Designing an antibody Fv against a Frondihabitans DUF559 domain-containing protein

The starting design is an antibody Fv modelled against a DUF559 domain-containing protein from an unclassified Frondihabitans.

Target: MHAVKHLPFEEAVAVLDWACHTRRLDEVDLHRLCARLPKPLRRIAEWVDRDCESVLESIVRTRLRLLGYEVVSQVPVDTVRSIDLVVDGVLGLELDGRAYHESSFESDREKDLAIVLEGRSAMRVSYGMVRRDWPRVEQGIAAAVAMHRGHRRASGMPERHRRLQTP

Starting design: VH: QVQLQQSGAELARPGASVKLSCKATGYTFERYLMQWVKQRPGQGMEWIGAITPLLDTTRYTQKFKGKATLTADKSSSTAFMQLRSLASEDSAVYYCARMTHLDGGPGFEYWGQGTTLTVSS VL: QAVVTQESALTTSPGETVTLTCRSSTGPIGEDHPANWVQEKPDHLFTGLIGGRGSRIPGVPARFSGSLIGDKAALTITGAQTEDEAIYFCALKDLLRYVFGGGTKLTVL

The two are predicted to dock like this:
Amino acid sequence: MHAVKHLPFEEAVAVLDWACHTRRLDEVDLHRLCARLPKPLRRIAEWVDRDCESVLESIVRTRLRLLGYEVVSQVPVDTVRSIDLVVDGVLGLELDGRAYHESSFESDREKDLAIVLEGRSAMRVSYGMVRRDWPRVEQGIAAAVAMHRGHRRASGMPERHRRLQTP
Amino acid sequence: QVQLQQSGAELARPGASVKLSCKATGYTFERYLMQWVKQRPGQGMEWIGAITPLLDTTRYTQKFKGKATLTADKSSSTAFMQLRSLASEDSAVYYCARMTHLDGGPGFEYWGQGTTLTVSS
Amino acid sequence: QAVVTQESALTTSPGETVTLTCRSSTGPIGEDHPANWVQEKPDHLFTGLIGGRGSRIPGVPARFSGSLIGDKAALTITGAQTEDEAIYFCALKDLLRYVFGGGTKLTVL
Repeated sequence: MHAVKHLPFEEAVAVLDWACHTRRLDEVDLHRLCARLPKPLRRIAEWVDRDCESVLESIVRTRLRLLGYEVVSQVPVDTVRSIDLVVDGVLGLELDGRAYHESSFESDREKDLAIVLEGRSAMRVSYGMVRRDWPRVEQGIAAAVAMHRGHRRASGMPERHRRLQTP
Repeated sequence: QVQLQQSGAELARPGASVKLSCKATGYTFERYLMQWVKQRPGQGMEWIGAITPLLDTTRYTQKFKGKATLTADKSSSTAFMQLRSLASEDSAVYYCARMTHLDGGPGFEYWGQGTTLTVSS
Repeated sequence: QAVVTQESALTTSPGETVTLTCRSSTGPIGEDHPANWVQEKPDHLFTGLIGGRGSRIPGVPARFSGSLIGDKAALTITGAQTEDEAIYFCALKDLLRYVFGGGTKLTVL
């Protein structure tokens, strides 16, 4: 596709994620498309995830993978809800898009509670936070993952603050 | 096919600086983490740090902060490590390694051939 | 700082199953400290074997598998071959950093 050739890498991945998610491309079509791309873009299929439901999810997933995190999209948390991204298996990361919608304050809090009850940390990040201050978002993600690993070692105990590594 | 070609052996005096290179071919350089590892004879391996070329971000083990500086040139598909204030303990073989992306997180996939650094007093 | 401990040496025979282990000084190895496995053959020839949560690196023979056994990470070679004689390193991921073990020398006789 012409648009994919001219986008920054994370946006090109987001376009392909959307195309696969909406079933405009299947896996065979994706492979064929990527094989026709210029050399710099040929391996982009390795980054595509049909389970990403929004551009923000795709961009954050791509950045975290570029940094070396494990990222899994749309992980079930109950019979009807899914965590947007699970980072390193321990952090449920919820991503709020640009659009206003009627999803309630309560619905978000119920989901965050469900994430914690399954033994993961929960963190919610908006589009504006990612756009304005990605380094701060990244630091928060790293801190949340590091804290959870400490508490996981004390399995079955109340959450306790562990020694933080400082530069 | 993927290849990481490291610069040739270096001989340096104490107190000097050296810049080691790792040229990548066969893949899109900026999309993959590049790791740097130190191996001394009869000793295990030490992880030095990593660079994410597309995001221009680095991270280091505390021991190597101030000692090592990682950079990358996307136009030449080359990663660099500068070591400064060289001492005898910096004599080692240094490797670059490219990570790959797997289900469940990254993995060490491709390794350079190593660059031997000798610091003679 | 974690200390990563591996067997210093193991001996096996062609066709046998052998398991190498990797232990962390900071506690059990679990899903939040994935172990990577790397093979070193003579003349500093390094090859990745296992990454992520036990996934084989593409092109690695199926006889290599990564797992968790109790509190340790494990590399199992099912049906060892003479070419598997090498040094095997475990690297534990801690956030975005890695700590290497001392390596296990595997002899295949």

Binder residues carry H: or L: for the heavy or light chain, and target residues have no prefix. Numbering runs sequentially along each chain. The heavy chain rests on target helices around Phe9, Pro40, Trp47, Leu66 and Leu67, while the light chain reaches Gly68 to Glu70, Asp88 and Arg149. All structures and binding changes here are computer predictions, not measurements. Each mutant is built on, and compared with, the working design, the best so far.

Problem: H:Pro106 in CDR-H3 packs against Gly68, and L:Asp94 in CDR-L3 grazes Arg149. What do H:P106Q and L:D94Y do together?

Solution: Computed binding goes down. The glutamine hydrogen-bonds to the Tyr69 backbone and to Glu70, while the tyrosine only skims Arg149. The pose shifts and L:Arg53 stops packing on Glu70. Either mutation could be responsible.

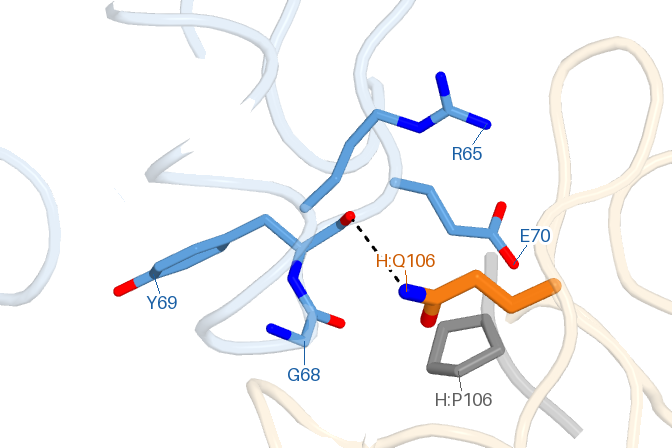
H:P106Q near Gly68, Tyr69 and Glu70, with the old side chain gray, the new one orange and target residues blue. Here and below, any dashes link polar atoms that lie close in one sampled model; the text goes by what most predictions agree on, which may be fewer bonds.

Problem: L:Thr26 in CDR-L1 just reaches Arg153. How does L:T26S fare?

Solution: Computed binding holds steady, so the starting design stays. Serine hydrogen-bonds to Arg153, but this apparently adds little.

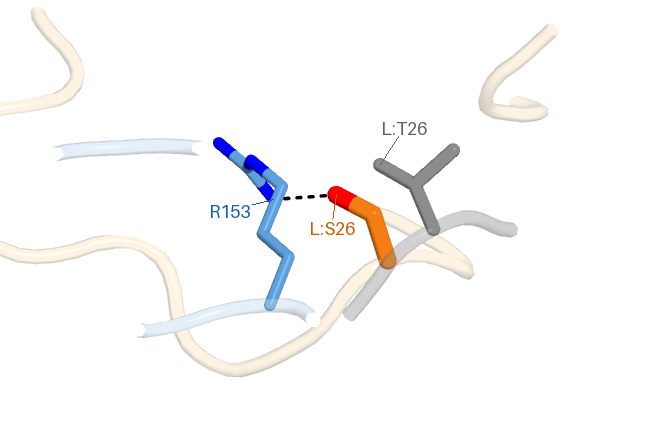
L:T26S beside Arg153.

Problem: L:His33 in CDR-L1 lies against Arg149. What follows from L:H33D?

Solution: Computed binding goes up, and this mutant becomes the working design. Aspartate forms salt bridges with Arg149, Arg152 and Arg153. Its negative charge probably suits this arginine-rich helix better than a mostly neutral histidine.

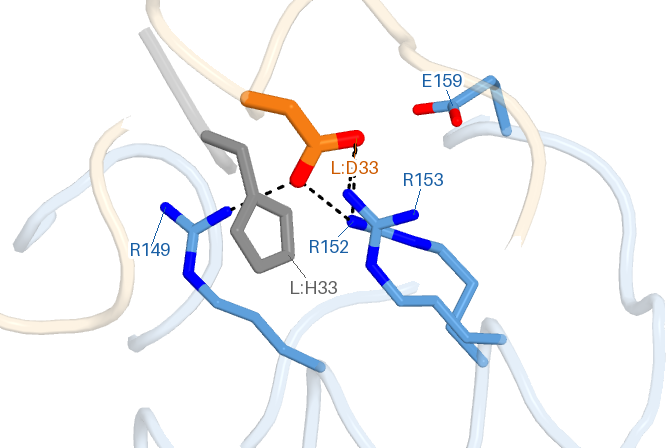
L:H33D with Arg149, Arg152, Arg153 and Glu159.

Problem: H:Pro106 sits on Gly68. What happens with H:P106I?

Solution: Down goes computed binding. Isoleucine keeps the Gly68 contact and adds Glu70, but the pose shifts, parting H:His101 from Trp47. Both replacements here accompany a shift, suggesting that the compact, rigid proline helps seat the loop.

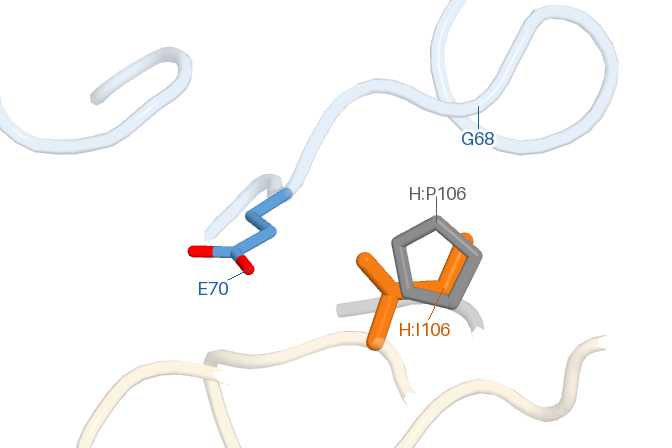
H:P106I with Gly68 and Glu70.

Problem: L:Ile29 in CDR-L1 has no lasting target contact. Does L:I29L matter?

Solution: Computed binding is essentially unchanged. Leucine, a similar hydrophobic residue, also stays clear of the target, and is not kept.

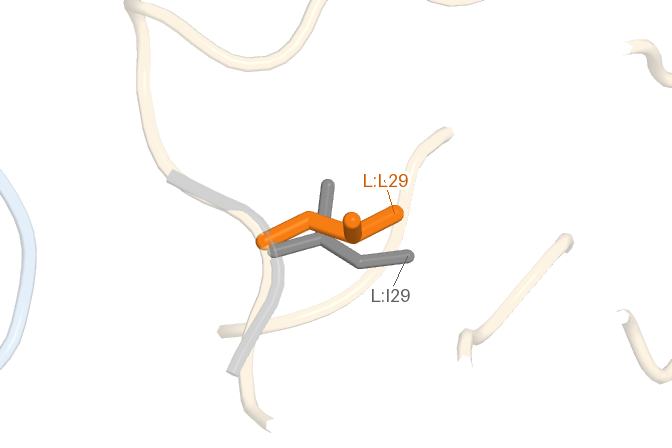
L:I29L, with no target residue near enough to draw.

Problem: H:Leu54 in CDR-H2 nestles against Phe9 and Leu66, and L:Thr26 brushes Arg153. What about H:L54W with L:T26S?

Solution: The pair sends computed binding down. Tryptophan retains Leu66 but trades Phe9 for Pro8 and Glu10, and H:Leu55 loses Leu66. The serine hardly contacts Arg153 and was neutral alone earlier, so the bulky ring is the likelier cause.

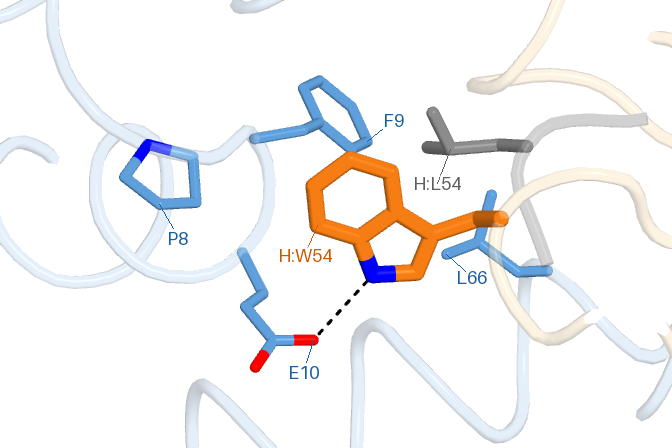
H:L54W among Pro8, Phe9, Glu10 and Leu66.

Problem: H:Thr57 in CDR-H2 now lightly touches Leu67 and Glu138, and L:Pro28 in CDR-L1 has a backbone hydrogen bond to Arg153. What do H:T57R and L:P28W bring?

Solution: Computed binding goes down, and the Fv takes a different pose. Arginine meets Leu67, Gly68 and Tyr69 and pairs with Asp88, while tryptophan finds no stable contact. The larger side chains may not fit the old arrangement, but their effects cannot be separated.

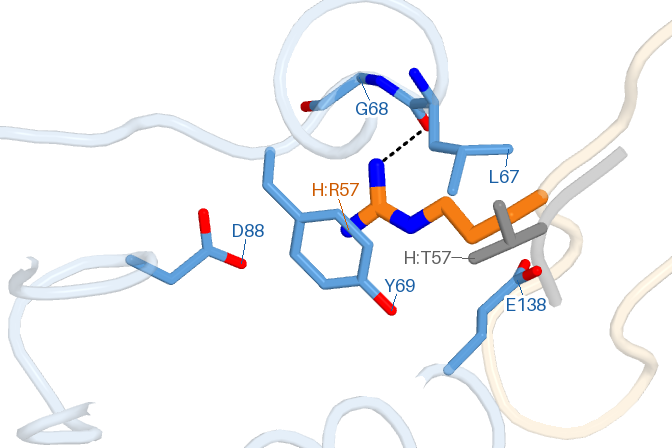
H:T57R with Leu67, Gly68, Tyr69, Asp88 and Glu138, the old binder overlaid on the new pose.

Problem: L:Asp32 in CDR-L1 packs against Gly89 and Val90, hydrogen-bonds through its backbone to Arg149 and forms a salt bridge with Arg160. How does L:D32K compare?

Solution: With lysine, computed binding goes down. Only glancing contacts remain, around Asp88 to Val90, Gly119 and Arg120. A positive charge is probably ill suited to a spot beside target arginines.

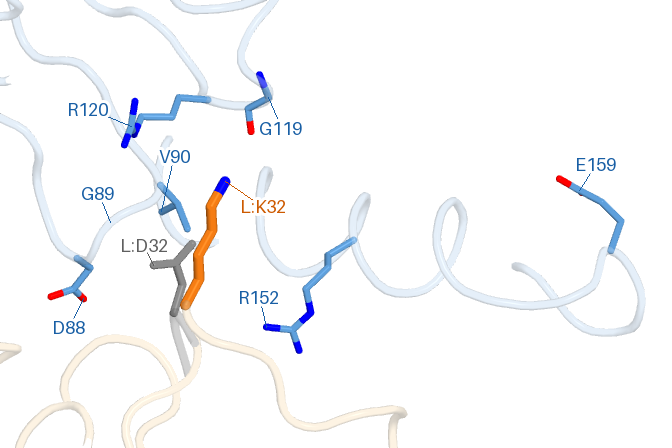
L:D32K with Asp88, Gly89, Val90, Arg120, Arg152 and Glu159.

Problem: L:Arg53 in CDR-L2 lies against Glu70 in a salt bridge. What does L:R53D do?

Solution: Computed binding goes down sharply. Aspartate scarcely reaches Glu70, the pose shifts, and the heavy chain loses contacts with Arg65 and Leu67. Replacing an attractive pair with like charges probably removes an anchor.

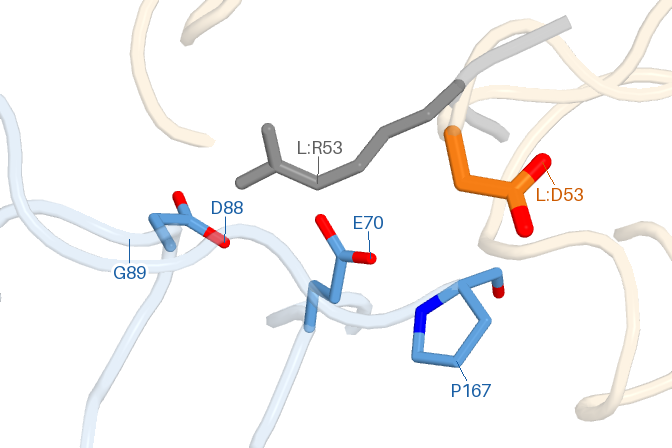
L:R53D with Glu70, Asp88, Gly89 and Pro167.

Problem: H:Arg31 in CDR-H1 touches Phe9 and Leu41 and hydrogen-bonds to the Pro40 backbone. L:Leu95 in CDR-L3 rests on Tyr69, Ala142 and Val145. What comes of H:R31I with L:L95G?

Solution: Computed binding goes up, and both mutations join L:H33D in the working design. Isoleucine packs against Phe9 and Trp47. Glycine makes only faint contacts, but its neighbor L:Asp94 gains a salt bridge with Arg149. A better hydrophobic match, a more flexible loop or both could explain the gain.

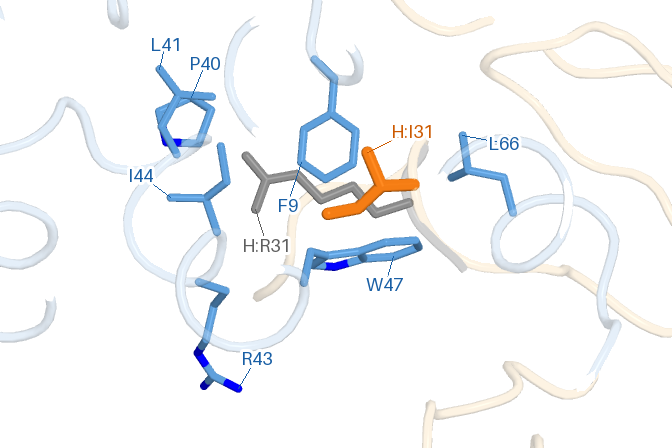
H:R31I near Phe9, Pro40, Leu41 and Trp47.

Problem: In CDR-L1, L:Ile29 is away from the target and L:Pro34 grazes Arg149. How do L:I29L and L:P34R fare?

Solution: Computed binding stays level, and neither is kept. Leucine brushes Arg153, while arginine forms a salt bridge with Glu70. That may add little because L:Arg53 already pairs with this glutamate.

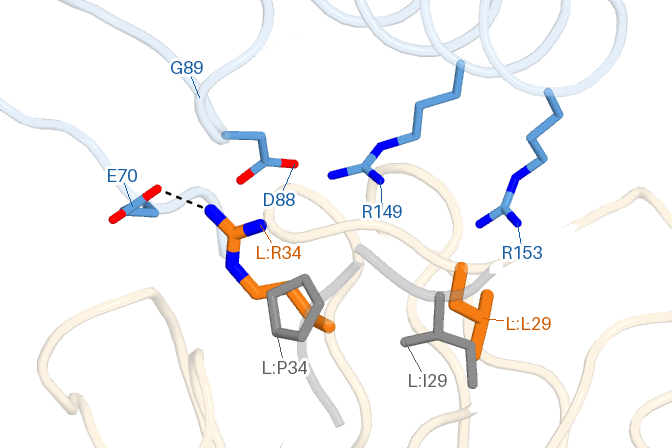
L:P34R and L:I29L with Glu70, Asp88, Arg149 and Arg153.

Problem: L:Pro34 has only its faint contact with Arg149. What does L:P34R do alone?

Solution: There is no clear change in computed binding. Arginine pairs with Glu70 and hydrogen-bonds to the Asp88 backbone, but L:Asp32 loses Gly89 and Arg160. Gains and losses may cancel, and proline stays.

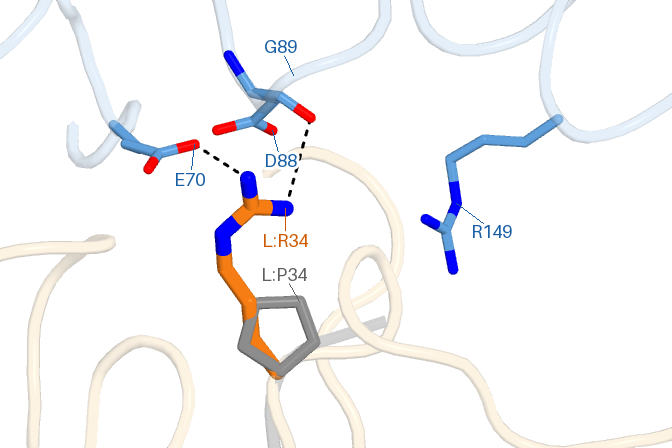
L:P34R with Glu70, Asp88, Gly89 and Arg149.

Problem: L:Pro34 skims Arg149, and L:Arg53 pairs with Glu70. What if L:P34R comes with L:R53K?

Solution: Computed binding barely moves, leaving the working design in place. Both new residues form salt bridges with Glu70, though L:Arg34 also nears the like-charged Arg149. Set against the aspartate result, this suggests that positive charge is what matters at light-chain position 53, although lysine is not tested alone.

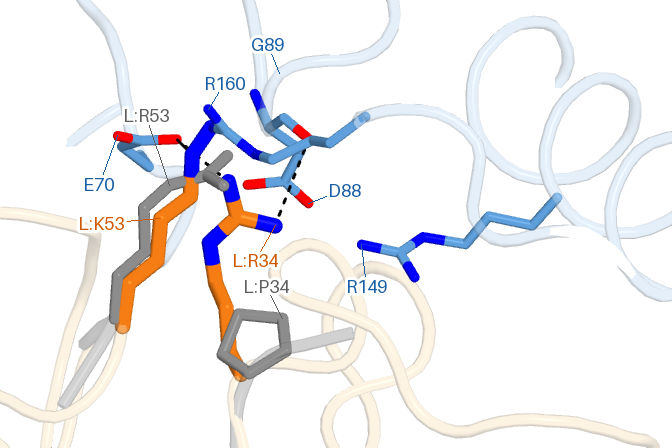
L:R53K and L:P34R with Glu70, Asp88, Arg149 and Arg160.

Problem: In CDR-H1, H:Glu30 has no persistent contact and H:Leu33 leans on Leu67. What do H:E30D and H:L33Q change?

Solution: Computed binding is about the same, so neither carries forward. Aspartate remains off the target, while glutamine preserves the Leu67 packing and hydrogen-bonds to its backbone. L:Asp94 gains a salt bridge with Arg153, to no evident benefit.

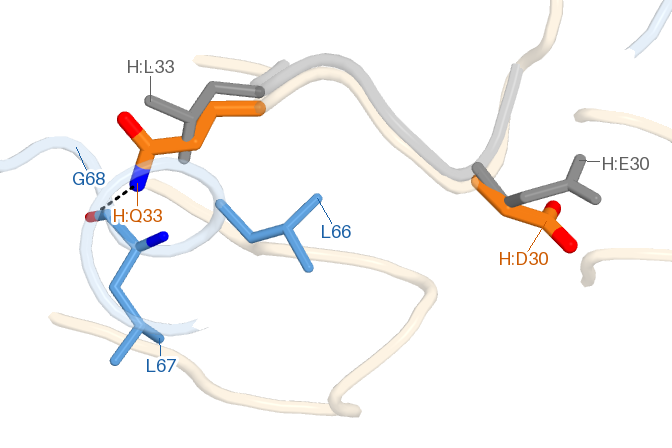
H:L33Q and H:E30D with Leu66, Leu67 and Gly68.

Problem: H:Leu33 packs against Leu67. How does H:L33Q perform by itself?

Solution: Again computed binding is flat, and leucine stays. Glutamine makes the same contacts with Leu67, while L:Asp94 loses its salt bridge with Arg149. The site appears to tolerate a polar group that can reach the backbone.

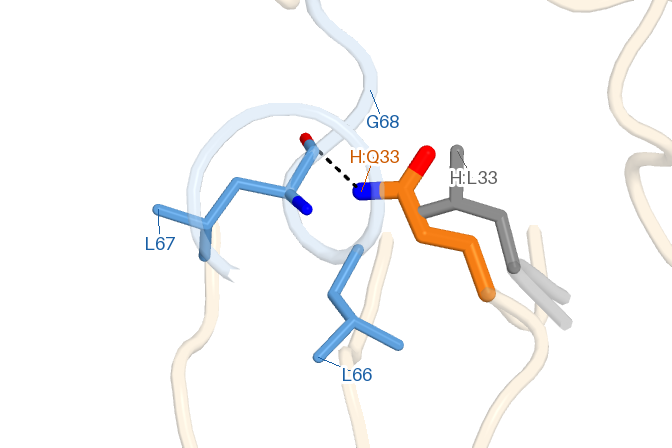
H:L33Q beside Leu66, Leu67 and Gly68.

Problem: H:Ile31 rests on Phe9 and Trp47, and L:Thr26 now packs against Arg153. What about H:I31V with L:T26S?

Solution: Computed binding remains much as it was, and neither is adopted. Valine keeps both aromatic partners and adds Leu66, while serine hydrogen-bonds to Arg153. These conservative swaps seem to preserve the fit.

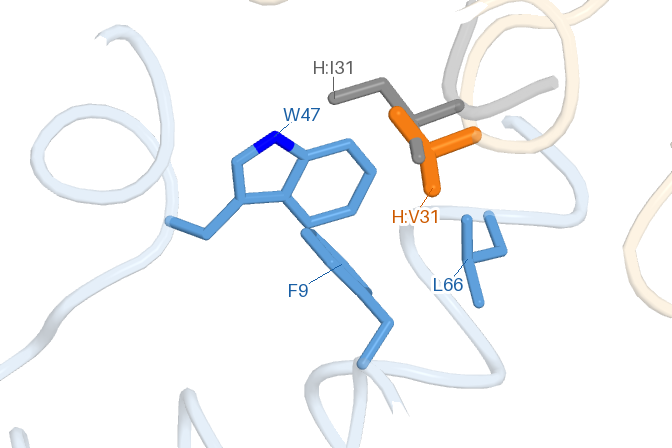
H:I31V with Phe9, Trp47 and Leu66.

The best design overall carries L:H33D, H:R31I and L:L95G. Its computed binding is far above that of the start, and its interface is predicted with confidence.

Final design: VH: QVQLQQSGAELARPGASVKLSCKATGYTFEIYLMQWVKQRPGQGMEWIGAITPLLDTTRYTQKFKGKATLTADKSSSTAFMQLRSLASEDSAVYYCARMTHLDGGPGFEYWGQGTTLTVSS VL: QAVVTQESALTTSPGETVTLTCRSSTGPIGEDDPANWVQEKPDHLFTGLIGGRGSRIPGVPARFSGSLIGDKAALTITGAQTEDEAIYFCALKDGLRYVFGGGTKLTVL

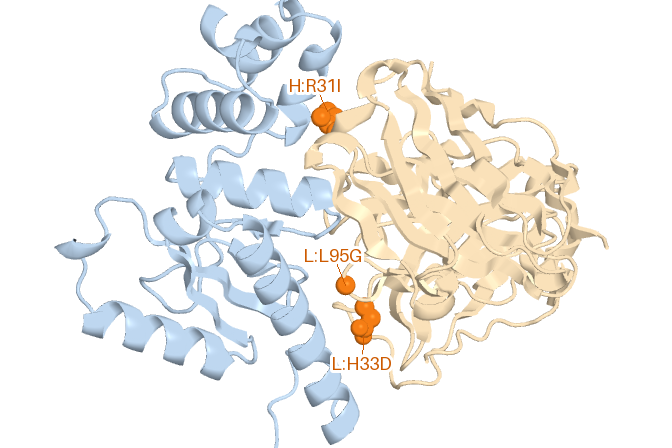
The final complex, with the target pale blue, the binder pale orange and side chains that differ from the start as orange spheres.

On the heavy chain, the predictions favor moderately sized hydrophobic residues over Phe9, Trp47, Leu66 and Leu67: isoleucine or valine at position 31, leucine at 54, and leucine or glutamine at 33. They also favor keeping H:Pro106 against Gly68.

On the light chain, they favor matched charges: L:Asp32 and L:Asp33 facing Arg149, Arg152 and Arg160, and a positive residue at position 53 facing Glu70. The best model also pairs L:Lys93 with Asp88 and L:Asp94 with Arg149, beside L:Gly95, whose own contribution is unresolved.

The changes to avoid, by these predictions, are charge reversals at L:Asp32 or L:Arg53, larger residues at H:Pro106, and probably extra bulk at H:Leu54. The H:T57R and L:P28W combination is also disfavored. Another hydrogen bond or salt bridge often leaves computed binding unchanged, so each new contact is best weighed against what it displaces.